The target is a bacterial N-acetyltransferase.

Target sequence: MQNSWYTCSAYHRDQLVGFGRLISDGIIHALILDLIILPEYQSQGLGKRILEQLVNKCKTHQIRDIQLFSAKDKAGFYEKSGFTKRPELSPGMELKWFRKD

Starting binder: SDGIIQFFEMEINMSYKEMGEEFESSIARVEALSPKYRRIVRRARRALRAHKAKGDSGTEEDMEGPMGTNFFMALATLKYILKKNQ

In silico complex, binder last:
Amino acid sequence: MQNSWYTCSAYHRDQLVGFGRLISDGIIHALILDLIILPEYQSQGLGKRILEQLVNKCKTHQIRDIQLFSAKDKAGFYEKSGFTKRPELSPGMELKWFRKD
Amino acid sequence: SDGIIQFFEMEINMSYKEMGEEFESSIARVEALSPKYRRIVRRARRALRAHKAKGDSGTEEDMEGPMGTNFFMALATLKYILKKNQ
């Protein structure tokens, strides 16, 4: 069993100006981990373009469960692309721990 | 003339060890292409060191820092440069 990682990046004169990334089991599930656009390039549709490419990659591989953790105040952006918020009583959960150096 | 945004896609189907080796190889290859990529190479080396030291390239500093300090951003940028110079 092999995990698939996929990135979509955007460049202006060799400068990285936009980036999106996902991980997947290649079968049913994908998690979008990064979607970042430089401030100077925001509001020009780059984020939507990159998100669409990530979602389309999942669709071509028949991956039906695409999840992400939205940044503060960005849920509307994702909702326009067909994402829905998880139910309030079914939250995402996290466990963070730190290794001692 | 120089307003065009270029998109680059990268699929990764290799182990974590293989990614580290690919990253180091890509740094060396980009560095050998031209001194004009010196800043990209320097950022990539910093990203690789940070990744090895902390084990996670998704820190809050990456969210607020310059583009290309994240391990995957740096790897994608190295591969983009290599592809455009083929």

All structures and binding outcomes described here are computed predictions, and none has been measured.

## Round 1: F7K and A76P

With F7K and A76P, the binder scores far below the starting design, which remains the incumbent. Its strand residue F7 originally rests against target A10, L46, R49 and I50, while the backbone of its helical A76 hydrogen-bonds to target Y11. The variant cannot be placed reliably. A charge in a greasy site and a proline in a helix could each be responsible.

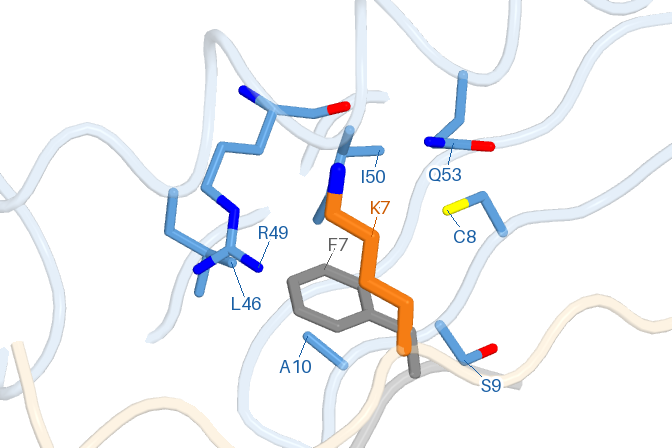
F7K near target A10, L46, R49 and I50, with the old side chain gray, the new one orange and target residues blue. Throughout, dashed lines are the polar contacts of just the one model drawn; the discussion ignores those that don't recur across predictions.

## Round 2: K84N

K84N ranks level with the incumbent and is not kept. Asparagine gives up the salt bridge to target D14, while binder Y80 gains a hydrogen bond to the backbone of target R13, which may compensate.

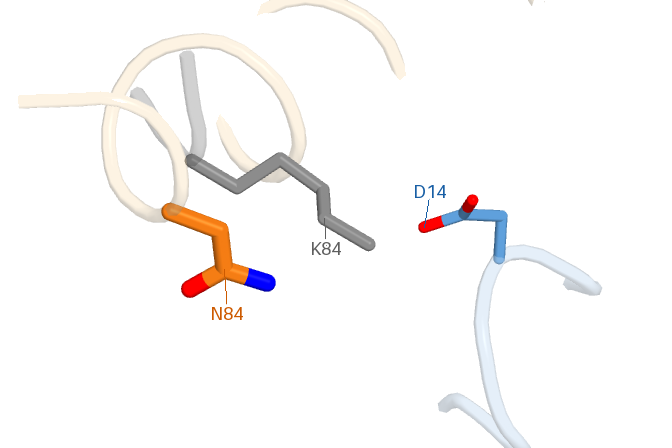
K84N beside target D14.

## Round 3: F7M and M10Y

Pairing F7M with M10Y leaves the ranking about the same, so the incumbent stays. Methionine preserves contact with target A10, R49 and I50 but misses L46. Tyrosine retains the backbone pairing with target T7, a bond that needs no particular side chain.

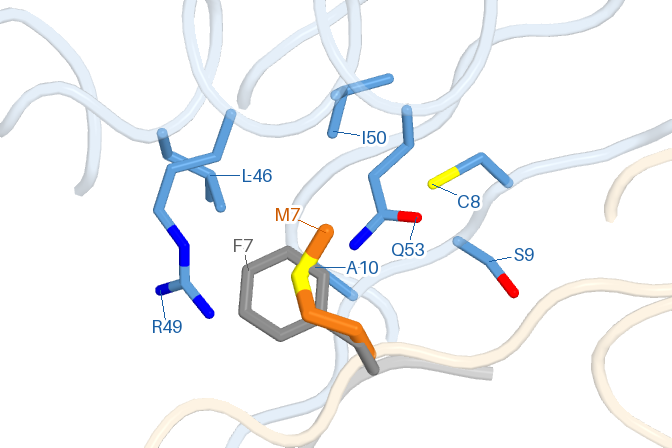
F7M among target A10, L46, R49 and I50.

## Round 4: Q6L

Q6L ranks worse and is dropped. Glutamine pairs its backbone with target Y11, whereas leucine lies against target C8 and A10. Binder I4 also takes over from I5 at target H12 and Y41, suggesting that this end of the strand slips out of register.

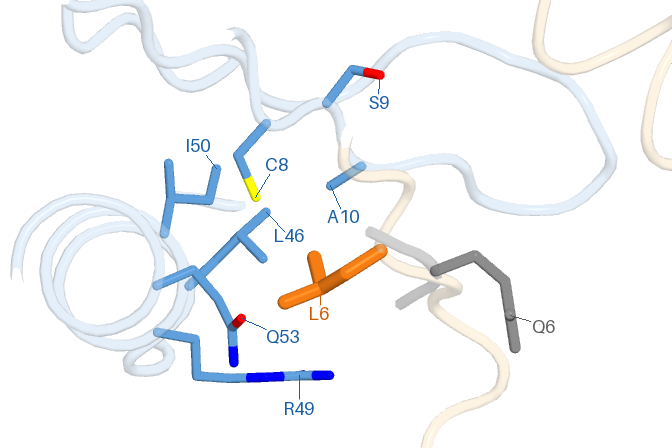
Q6L near target C8 and A10, with the old binder overlaid on the new pose.

## Round 5: M10Y and A76E

Together, M10Y and A76E score far below the incumbent and are discarded. The original residues hydrogen-bond through their backbones to target T7 and Y11, but the variant has no dependable modelled arrangement. Since M10Y is tolerated in round 3, the likelier culprit is the larger, charged glutamate, though it is not tested alone.

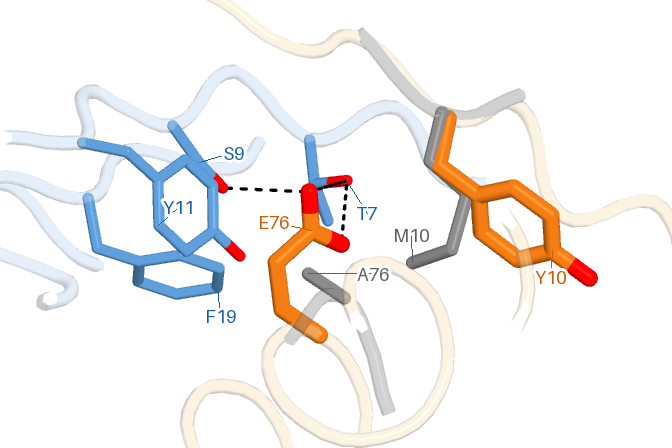
A76E and M10Y with target T7, S9, Y11 and F19.

## Round 6: G58L

G58L scores above the starting design and becomes the incumbent. Neither residue at this loop position holds a contact with the target. Elsewhere, binder M63 engages target W5 and R21, while binder M67 leaves target L16 and I36. Replacing a flexible glycine may help indirectly by reshaping the loop.

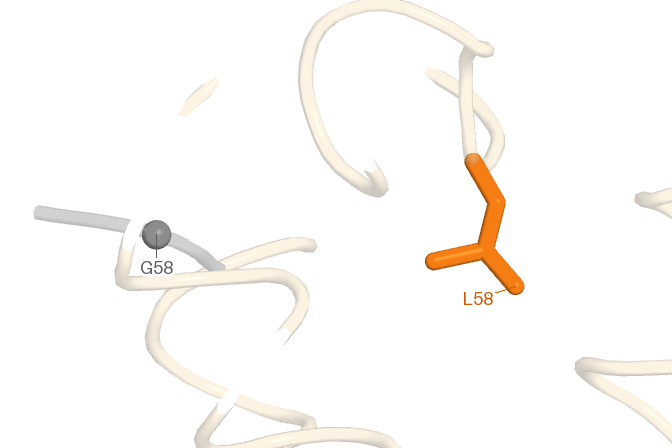
G58L, with the old binder overlaid on the new pose and no target residue near enough to draw.

## Round 7: E64M

E64M ranks better and is carried forward alongside G58L. The glutamate on this binder helix only grazes target R21, while methionine settles against target W5, I23 and L33. A flexible, nonpolar side chain probably suits that hydrophobic patch better than a carboxylate, which is costly to remove from water.

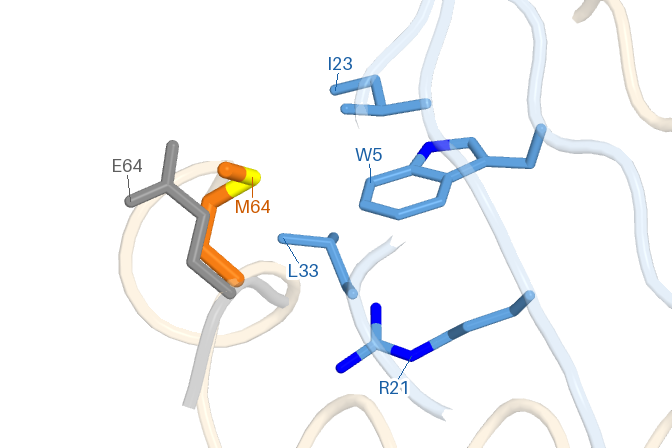
E64M with target W5, R21, I23 and L33.

## Round 8: N13D and M73K

N13D with M73K scores on a par with the incumbent, and neither is retained. Aspartate keeps the loop's hydrogen bonds to target Q2 and S4. Lysine still leans on target L16 and F19, its hydrocarbon stem presumably standing in for methionine.

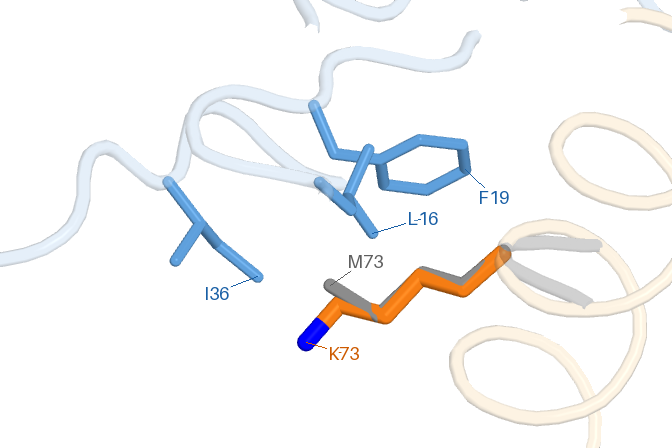
M73K near target L16, F19 and I36.

## Round 9: F8M and T69P

The combination of F8M and T69P ranks far worse and is rejected. Binder position 8 keeps its backbone pairing with target S9 but loses its aromatic contact with target Y11. Proline still touches target D34, yet lacks threonine's hydrogen bonds to target R21 and D34. Either loss could matter.

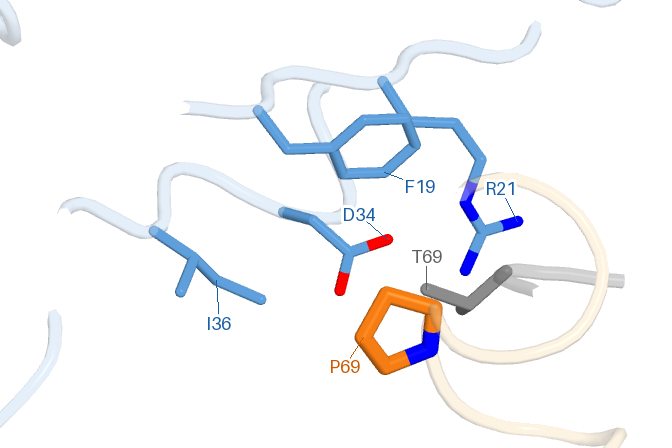
T69P with target F19, R21, D34 and I36.

## Round 10: E11M

E11M scores far below the incumbent, which stands. The strand glutamate lies against target Y6, forms a salt bridge with K57 and hydrogen-bonds to H61. Methionine holds none of these contacts and the binder sits differently, so the polar interactions may help set its position.

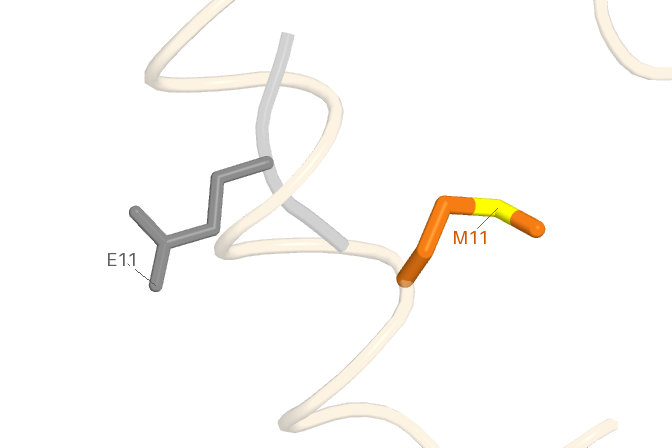
E11M, with the old binder superimposed on the new pose and no target residue in drawing range.

## Round 11: E31K

E31K makes no appreciable difference to the ranking and is left out. Neither side chain at this site in the binder's first helix engages the target, which probably explains why reversing the charge is harmless.

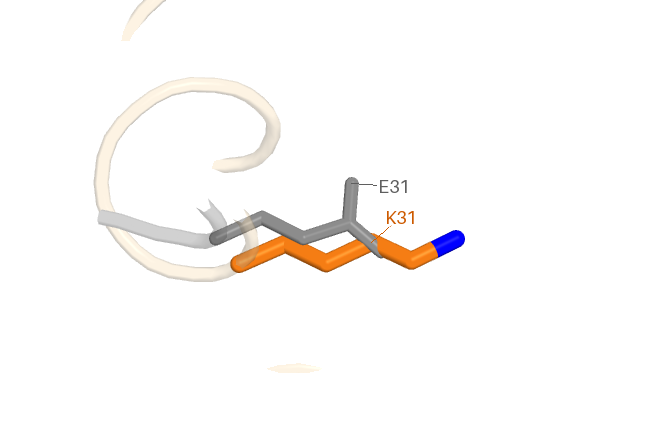
E31K, with no target residue close enough to show.

## Round 12: E9H

E9H roughly ties with the incumbent and is not adopted. The strand trades a salt bridge to target K57 for contact with target C8 and a hydrogen bond to Q53, apparently an even exchange.

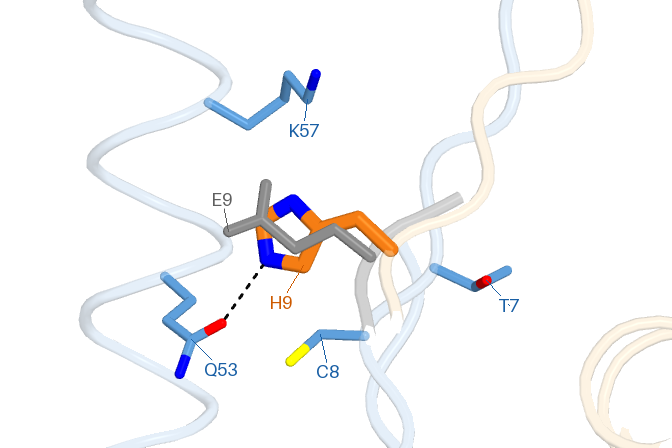
E9H near target C8, Q53 and K57.

## Round 13: F7M and G65F

With F7M and G65F, the design ranks far worse and is set aside. Methionine loses target L46 and I50, and phenylalanine loses the loop glycine's backbone hydrogen bond to target R21. F7M is tolerated in round 3, hinting that the loop cannot accept a bulky residue, but the backgrounds differ and both replacements may contribute.

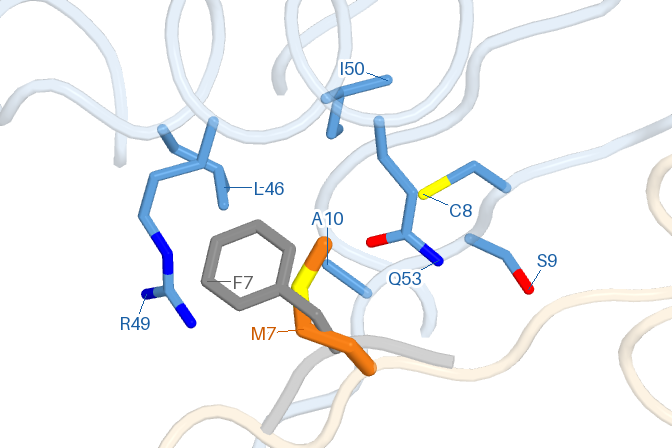
F7M beside target A10, L46, R49 and I50.

## Round 14: L33I

L33I scores about the same, leaving the incumbent in place. This conservative replacement in the binder's first helix has no lasting target contact before or after, consistent with its lack of effect.

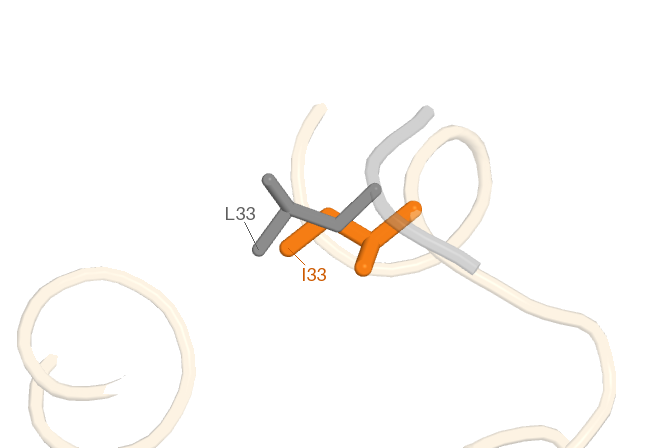
L33I, with no target residue near enough to appear.

## Round 15: Y16F and F23L

Y16F plus F23L scores above the incumbent, and both are carried forward. Binder position 16 only brushes target W5 with either ring, and position 23 stays off the interface. Elsewhere, binder M19 reaches target W5 and the backbone of binder M64 bonds to target R21, although binder E11 loses its salt bridge. Repacking of the first helix may explain the gain, but neither replacement can be credited alone.

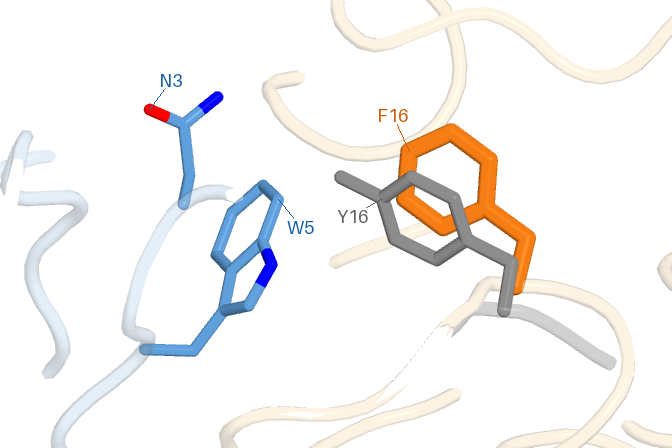
Y16F near target N3 and W5.

## Round 16: E11H

E11H ranks even with the incumbent and is not taken up. Histidine keeps contact with target Y6, touches K57 and hydrogen-bonds to S4 in place of H61. Compared with E11M, this suggests that hydrogen bonding matters more here than negative charge.

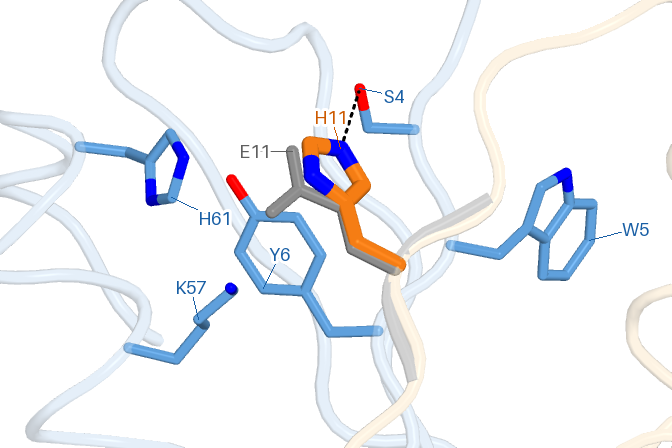
E11H with target S4, Y6, K57 and H61.

## Round 17: F8Q and T59W

F8Q combined with T59W scores below the incumbent and is dropped. Glutamine preserves the backbone pairing with target S9 but loses the ring's contact with target Y11. The loop tryptophan newly reaches target R99, which also gains a salt bridge with binder D62 and a potentially repulsive neighbour in binder K54. Losing F8 is a plausible cost, as in round 9, though neither round isolates it.

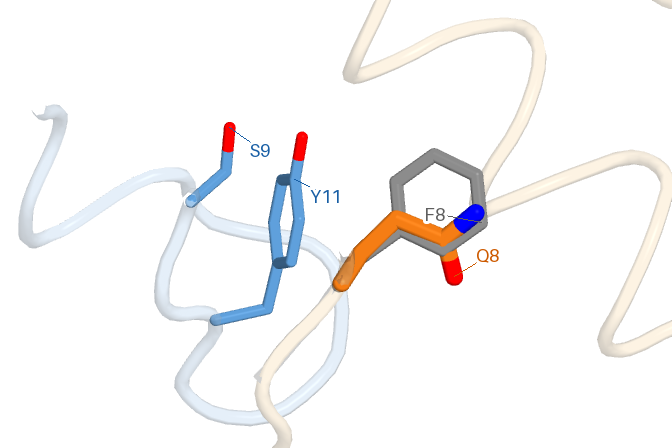
F8Q beside target S9 and Y11.

## The final design and what the target favors

The best design comes from round 15 and carries Y16F, F23L, G58L and E64M. It ranks far better than the start, with a confidently predicted interface.

Final binder: SDGIIQFFEMEINMSFKEMGEELESSIARVEALSPKYRRIVRRARRALRAHKAKGDSLTEEDMMGPMGTNFFMALATLKYILKKNQ

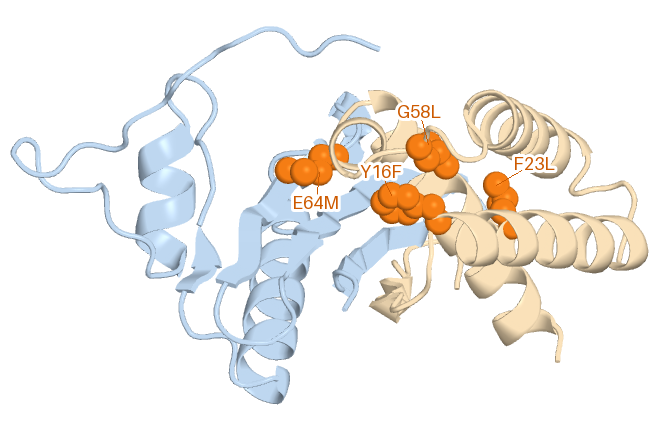
The final complex, with the target pale blue, the binder pale orange and side chains that differ from the start as orange spheres.

The predictions favor a binder strand whose Q6, F8, M10 and I12 pair through their backbones with target Y11, S9, T7 and W5. Along it, they favor a large hydrophobic residue at position 7 facing target L46 and I50, probably an aromatic ring at 8 against target Y11, and a hydrogen-bonding side chain at 11.

Beyond the strand, predicted binding benefits from a nonpolar residue at binder position 64 against target W5, I23 and L33. Binder L58 and the F16/L23 pair appear to help indirectly. Binder G65 and T69, which bond to target R21, and the small A76 seem worth preserving, although that evidence comes from paired replacements. The salt bridges at binder positions 9 and 84 look dispensable.

The models argue against leucine at binder position 6 and methionine at 11. With less certainty, they also disfavor charge at 7 or 76, bulk at 65, and proline in the helix carrying T69 and A76.